# Substitutions in a nanobody modelled against ThiS

The nanobody covered a largely β-stranded surface of ThiS, a thiamine biosynthesis protein from Acidianus, where exposed hydrophobic side chains lay among lysines and short loops. All structures and outcomes described here were computed, and no affinity measurement supports them.

Target sequence: MKIKIFLLKENLVKEMEMPNNSKVKDLIKALGFTVQGTVVLRDGTPIVEEENLMPEDKITVILTATGG

Starting nanobody: DVQLVESGGGLVQPGGSLRLSCAASGRTSDIVLMGWFRQAPGKAREFVVAISRNGFTADAVSLEGRFTISRDNAKNTVYLQINSLRPEDTAVYYCASLEFYWGGDWEDAKPNMYWGQGTLVTVSS

Computed backbone of the complex, before any changes:
Amino acid sequence: MKIKIFLLKENLVKEMEMPNNSKVKDLIKALGFTVQGTVVLRDGTPIVEEENLMPEDKITVILTATGG
Amino acid sequence: DVQLVESGGGLVQPGGSLRLSCAASGRTSDIVLMGWFRQAPGKAREFVVAISRNGFTADAVSLEGRFTISRDNAKNTVYLQINSLRPEDTAVYYCASLEFYWGGDWEDAKPNMYWGQGTLVTVSS
């Protein structure tokens, strides 16, 4: 499935292909971040790490911990 | 399509407080997130704090909760309350807004970040 990700800190858009049934935590790890240091929003609404990603999701990722 | 105007910057003493404002105008109905970044001389722009359309807030952990965002929906304005100011907080503070335009196919949907002109905060004894 395809999703669009806006990396807020980096001011950067990524499109990613994720396996079907991927969860938010799988996305966070694929980006190289930690769950504790990352906030993920779907259309401005926070979603938790156990939530399933949906095809054509529009995701904003906010890195709250200094990691790079 | 979106204009952001910051105000409230200035010179403050260490330990002081300051409140910055950012008024948004123009086409604001698609804004999903507003927030603050800062850039100190010779450094990269860094994230400070953001507030979503639904009122969720997130702040940079390194700032130890000294930076608080709030919003006045009637005025399309966000505020940044900065407490316990330190010399290392000296920077130009930028308001930013994020919109996702949904008026077409998902393939054409793009996030847009709009930036204000910045307001200088100087912390010095």

Numbering runs sequentially along each chain, without an antibody scheme. At the start, CDR3 lay across target Lys4, Phe6 and Lys58, while CDR2 covered target Val39, Leu41 and the Gly44–Pro46 loop. CDR1 and the framework met target Leu8. Each trial modified the incumbent, the best design so far, and was compared with it.

## Trial 1: Phe56Met

Phe56Met, in CDR2, left predicted binding about the same. The ring had rested against target Val39, Leu41 and Pro46, whereas methionine reached only Val39. Hydrogen bonds to target Thr45 and Thr64 also disappeared, but new packing elsewhere may have compensated. The starting design remained the incumbent.

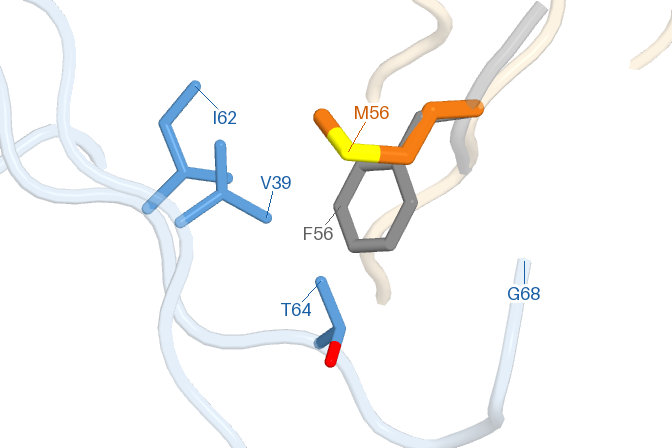
Phe56Met near target Val39, Ile62 and Thr64, with the old binder laid onto the new pose, the old side chain gray, the new one orange and target residues blue. Here and below, any dashes link polar atoms that lie close in one sampled model; a bond that most other predictions lack is treated as absent in the text.

## Trial 2: Pro111Glu and Met113Phe

With Pro111Glu and Met113Phe in CDR3, the nanobody was far less likely to bind, by the model. Proline had contacted target Phe6 and Val13, and methionine Phe6 and Leu8. The variant could not be placed reliably and was discarded. Either a charge or a rigid ring might have disturbed this hydrophobic patch.

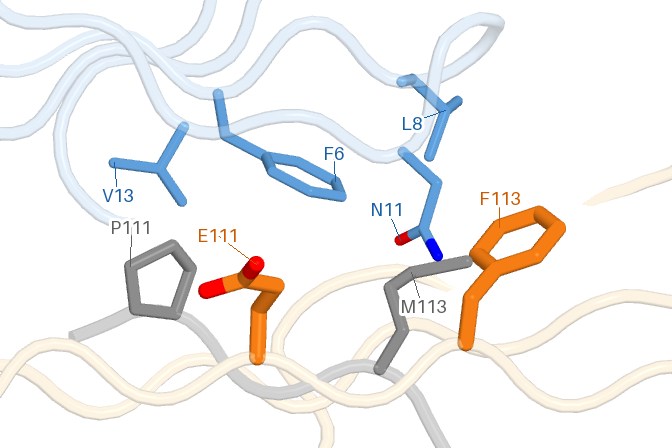
Pro111Glu and Met113Phe beside target Phe6, Leu8 and Val13.

## Trial 3: Phe100Met

Predicted binding was essentially unchanged by Phe100Met in CDR3, which was not kept. Phenylalanine had lain against target Phe6 and Lys58, while methionine only grazed Asp43, Lys58 and Thr60. The contacts did not explain why looser packing cost so little.

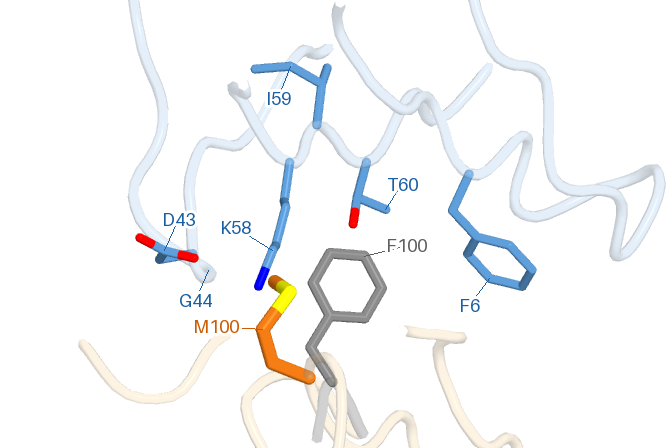
Phe100Met among target Phe6, Asp43, Lys58 and Thr60.

## Trial 4: Leu98Phe and Asp108Pro

Leu98Phe with Asp108Pro, both in CDR3, was predicted to bind much worse and was dropped. Leucine had fitted against target Phe6 and Thr60, and aspartate had brushed Lys4. No dependable pose emerged. The ring may have crowded the interface, or proline may have distorted the loop between binder Glu107 and Ala109, both hydrogen-bonded through their backbones to target Lys4.

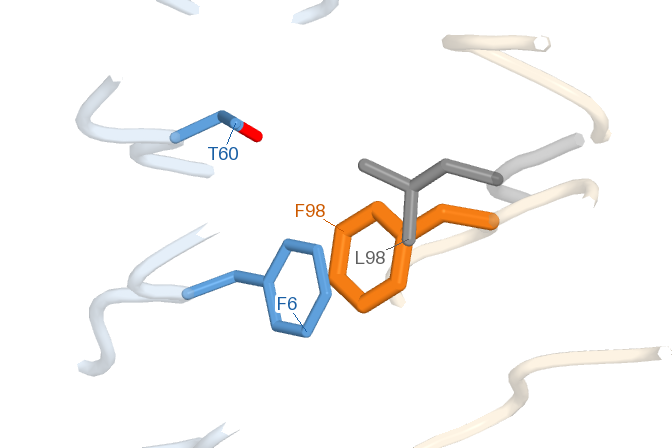
Leu98Phe beside target Phe6 and Thr60.

## Trial 5: Asp59Glu

Asp59Glu in CDR2 made no appreciable difference to predicted binding. Both acids only skimmed target Thr64, so the extra length found no partner. Binder Leu98 lost contact with target Thr60, and the incumbent stood.

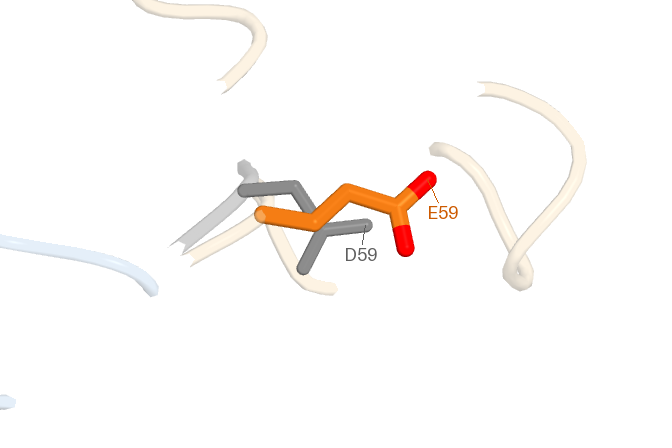
Asp59Glu, with no target residue close enough to be drawn.

## Trial 6: Ser52Ala

The Ser52Ala variant, altered in CDR2, was predicted to bind about as well as the incumbent and was set aside. Serine's hydrogen bond to the backbone of target Gly44 vanished, as did the bond between binder Asn54 and target Thr45. Alanine retained only marginal contact with Gly44, suggesting that these bonds contributed little.

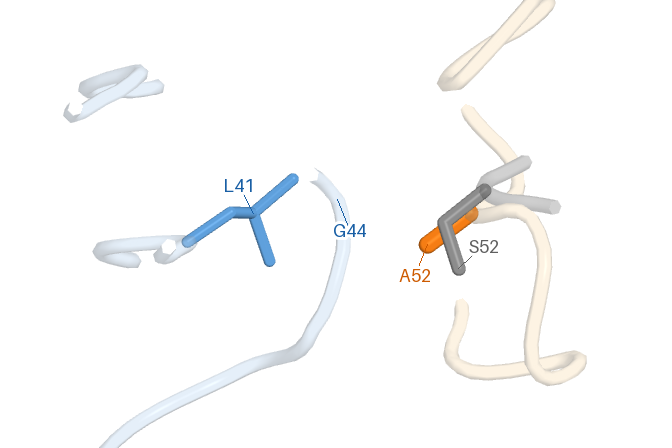
Ser52Ala near target Leu41 and Gly44.

## Trial 7: Phe56Arg

Predicted binding was weaker with Phe56Arg, so phenylalanine stayed. No reliable arrangement replaced its packing against target Val39, Leu41 and Pro46. Since methionine had been tolerated, this patch probably needed a nonpolar partner more than a ring, and accommodated a charge poorly.

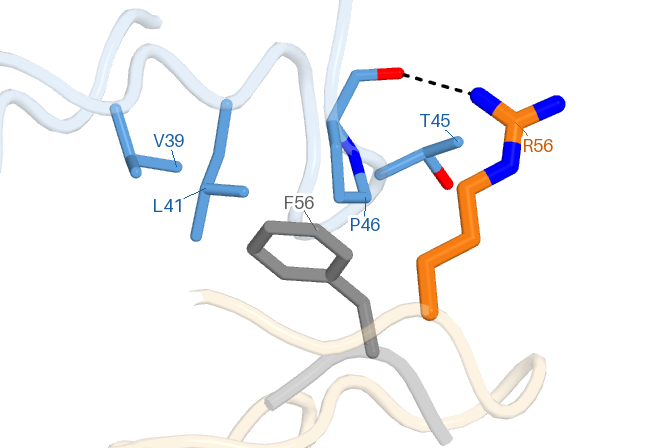
Phe56Arg near target Val39, Leu41 and Pro46.

## Trial 8: Phe100Trp

Phe100Trp was predicted to bind better and became the incumbent. Tryptophan preserved the contacts with target Phe6 and Lys58, extended to Lys4 and formed a hydrogen bond with Thr60. The indole probably suited this mixed site because it offered both a broad face for lysine's aliphatic chain and a donor that phenylalanine and methionine lacked.

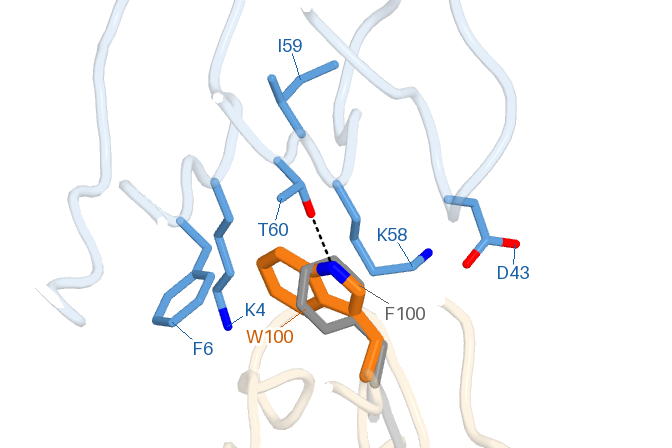
Phe100Trp among target Lys4, Phe6, Lys58 and Thr60.

## Trial 9: Ser52Gln and Asp59Asn

Combining Ser52Gln and Asp59Asn in CDR2 made predicted binding far weaker, and neither was retained. In the incumbent, these positions only lightly touched target Gly44 and Thr64, respectively. The variant had no trustworthy pose. Glutamine may have been too long for the space beside the target loop, although losing the charge at binder position 59 could also have mattered.

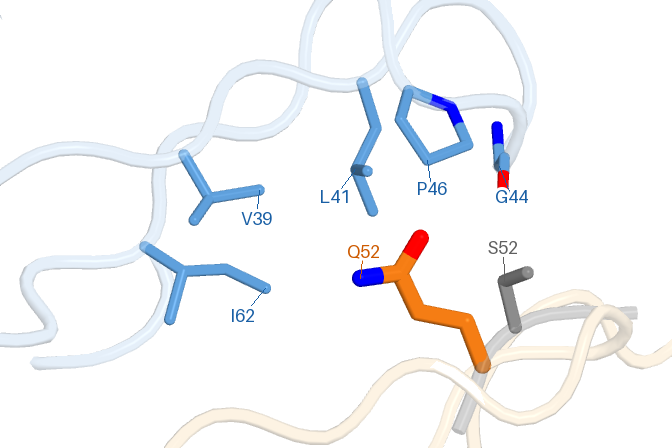
Ser52Gln near target Leu41, Gly44 and Pro46.

## Trial 10: Ser52Thr

Ser52Thr alone left the nanobody about as likely to bind, by the model, and was not adopted. Where serine had grazed target Gly44, threonine settled against Leu41. Binder Phe56 gave up its own Leu41 contact and binder Val32 reached target Gly44, so the packing seemed mostly redistributed.

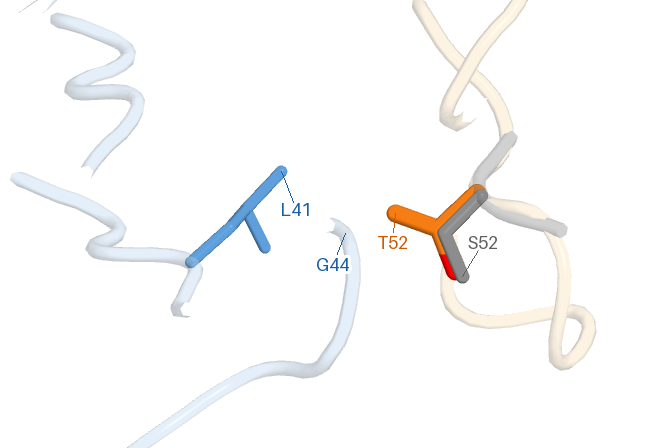
Ser52Thr beside target Leu41 and Gly44.

## Trial 11: Met113Leu

Predicted binding held steady after Met113Leu in CDR3. Methionine had spanned target Phe6 and Leu8, whereas the shorter leucine met only Phe6, apparently enough hydrophobic cover. The incumbent was retained.

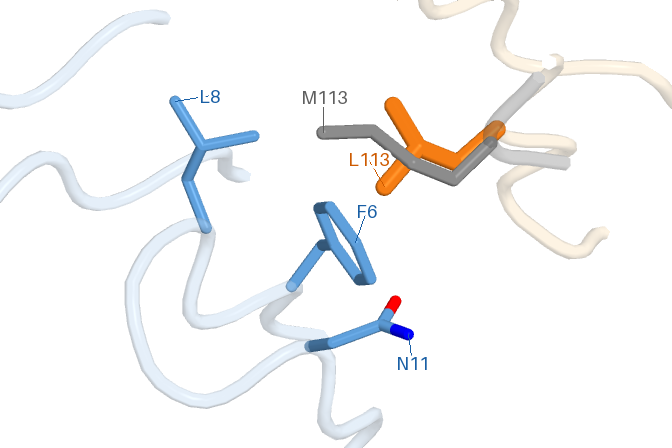
Met113Leu beside target Phe6 and Leu8.

## Trial 12: Leu33Thr

Leu33Thr in CDR1 made predicted binding much stronger and was carried forward. Leucine had contacted target Leu8 and Ile62. Threonine instead met Leu41 and Gly44, hydrogen-bonding to the glycine's backbone. Its neighbours shifted too: binder Val32 and Ser52 reached target Gly44 and Thr45, respectively, and binder Phe47 moved from target Leu8 to Val39, while binder Phe56 left Val39 and Leu41. A small polar side chain plausibly let CDR1 settle against the loop's exposed backbone.

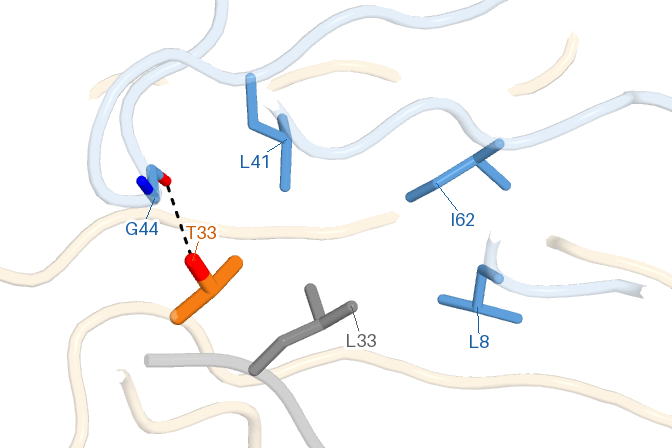
Leu33Thr among target Leu8, Leu41, Gly44 and Ile62.

## Trial 13: Ala58Val

Ala58Val in CDR2 was predicted to bind far worse and was rejected. Alanine had nestled against target Val39 and Pro46, but valine kept only Val39. Binder Thr33 also lost target Leu41, and binder Trp102 lost target Lys58. These distant changes suggested that the branched side chain had levered the nanobody out of a close fit.

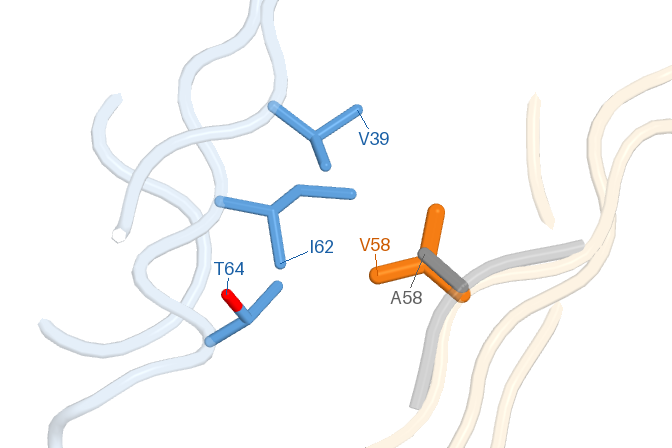
Ala58Val near target Val39, Ile62 and Thr64, with the old binder laid onto the new pose.

## Trial 14: Met113Leu

On the Thr33 background, Met113Leu left predicted binding level with that of the incumbent. Leucine now matched methionine's contacts with target Phe6 and Leu8, as suited a conservative hydrophobic exchange. Methionine stayed.

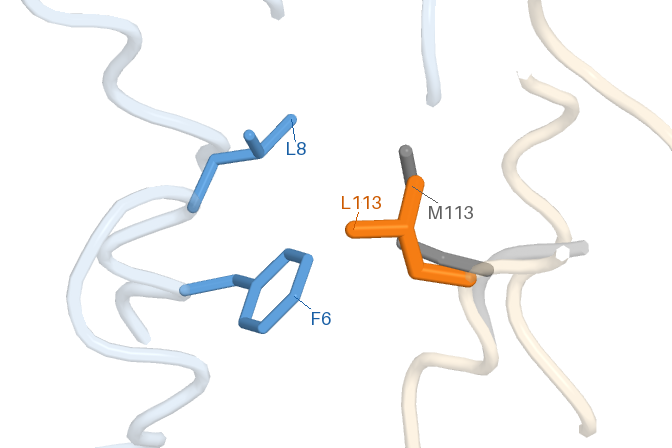
Met113Leu next to target Phe6 and Leu8.

## Trial 15: Val32Ile and Trp102Asp

With Val32Ile in CDR1 and Trp102Asp in CDR3, the nanobody was more likely to bind, by the model, and this variant became the incumbent. Isoleucine kept valine's contacts with target Asp43 and Gly44. Aspartate replaced tryptophan's packing against target Lys58 with a salt bridge. Binder Thr33 lost target Leu41, and binder Trp100 lost target Lys4. Charge pairing offered a plausible explanation, but neither substitution was tested alone.

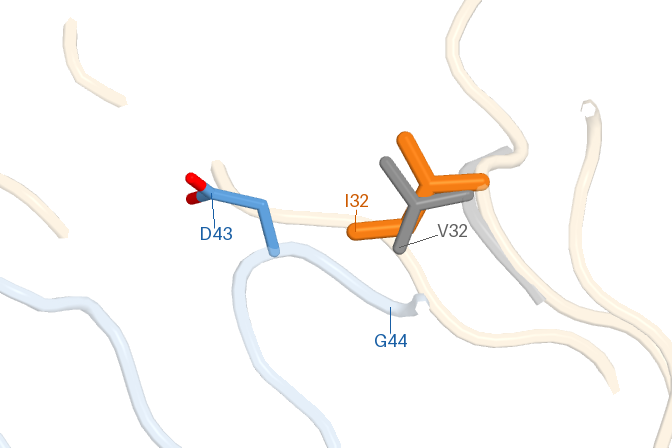
Val32Ile beside target Asp43 and Gly44.

## Trial 16: Met113Leu

Added to this incumbent, Met113Leu was predicted to bind neither better nor worse and was not kept. Leucine covered target Phe6 and Leu8 as methionine had. Binder Phe37 gained contact with target Ile62, and binder Trp100 recovered a hydrogen bond to target Thr60, without evident benefit.

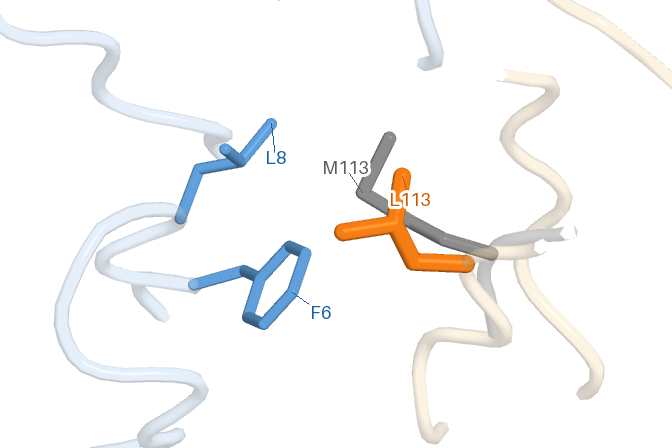
Met113Leu against target Phe6 and Leu8.

## Trial 17: Ile32Pro

Ile32Pro scarcely altered predicted binding, and isoleucine remained. Proline made no lasting target contact, giving up Asp43 and Gly44, while binder Trp100 regained packing with target Lys4 and its bond to Thr60. Either these changes balanced or the contacts at binder position 32 mattered little.

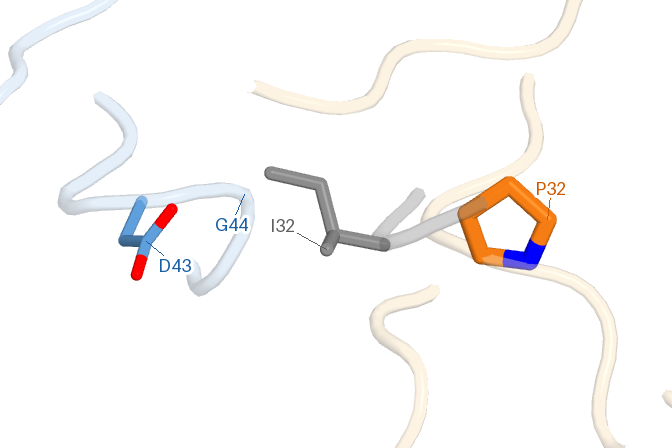
Ile32Pro near target Asp43 and Gly44.

## The resulting design

The best design came from trial 15 and carried Val32Ile, Leu33Thr, Phe100Trp and Trp102Asp. It was predicted to bind far better than the starting nanobody, with a confidently modelled interface.

Final sequence: DVQLVESGGGLVQPGGSLRLSCAASGRTSDIITMGWFRQAPGKAREFVVAISRNGFTADAVSLEGRFTISRDNAKNTVYLQINSLRPEDTAVYYCASLEWYDGGDWEDAKPNMYWGQGTLVTVSS

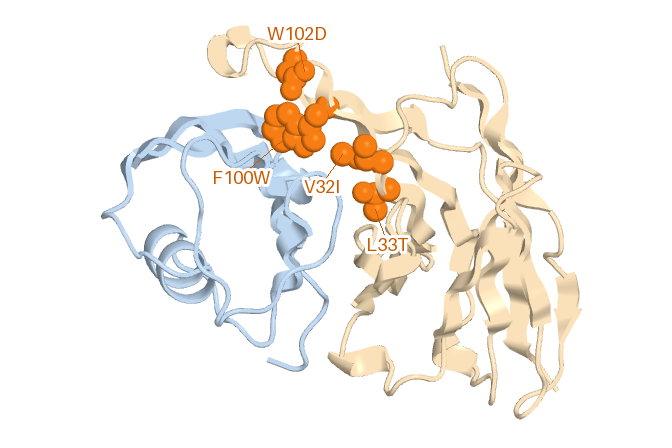
The final complex, with the target pale blue, the binder pale orange and side chains that differ from the start as orange spheres.

## What the target asked of a binder

The predictions favored hydrophobic cover over target Phe6, supplied by binder Leu98, Trp100, Pro111 and either methionine or leucine at position 113. Tryptophan was the preferred residue tried at position 100. Binder Trp106, Glu107 and Ala109 made backbone hydrogen bonds to target Lys4, and framework Phe37 and Phe47 covered target Leu8 and Ile62, respectively, though none of these five was varied.

At the target's Gly44 loop, the predictions favored a small hydrogen-bonding residue, threonine, at binder position 33. Nearby they favored a small residue at 52, a nonpolar one at 56 and alanine at 58. An acid at 102 facing target Lys58 looked useful, although its evidence was shared with Ile32.

The clearest substitutions to avoid were arginine at binder position 56 and valine at 58. The predictions also disfavored three pairs whose members were never separated: Pro111Glu with Met113Phe, Leu98Phe with Asp108Pro, and Ser52Gln with Asp59Asn.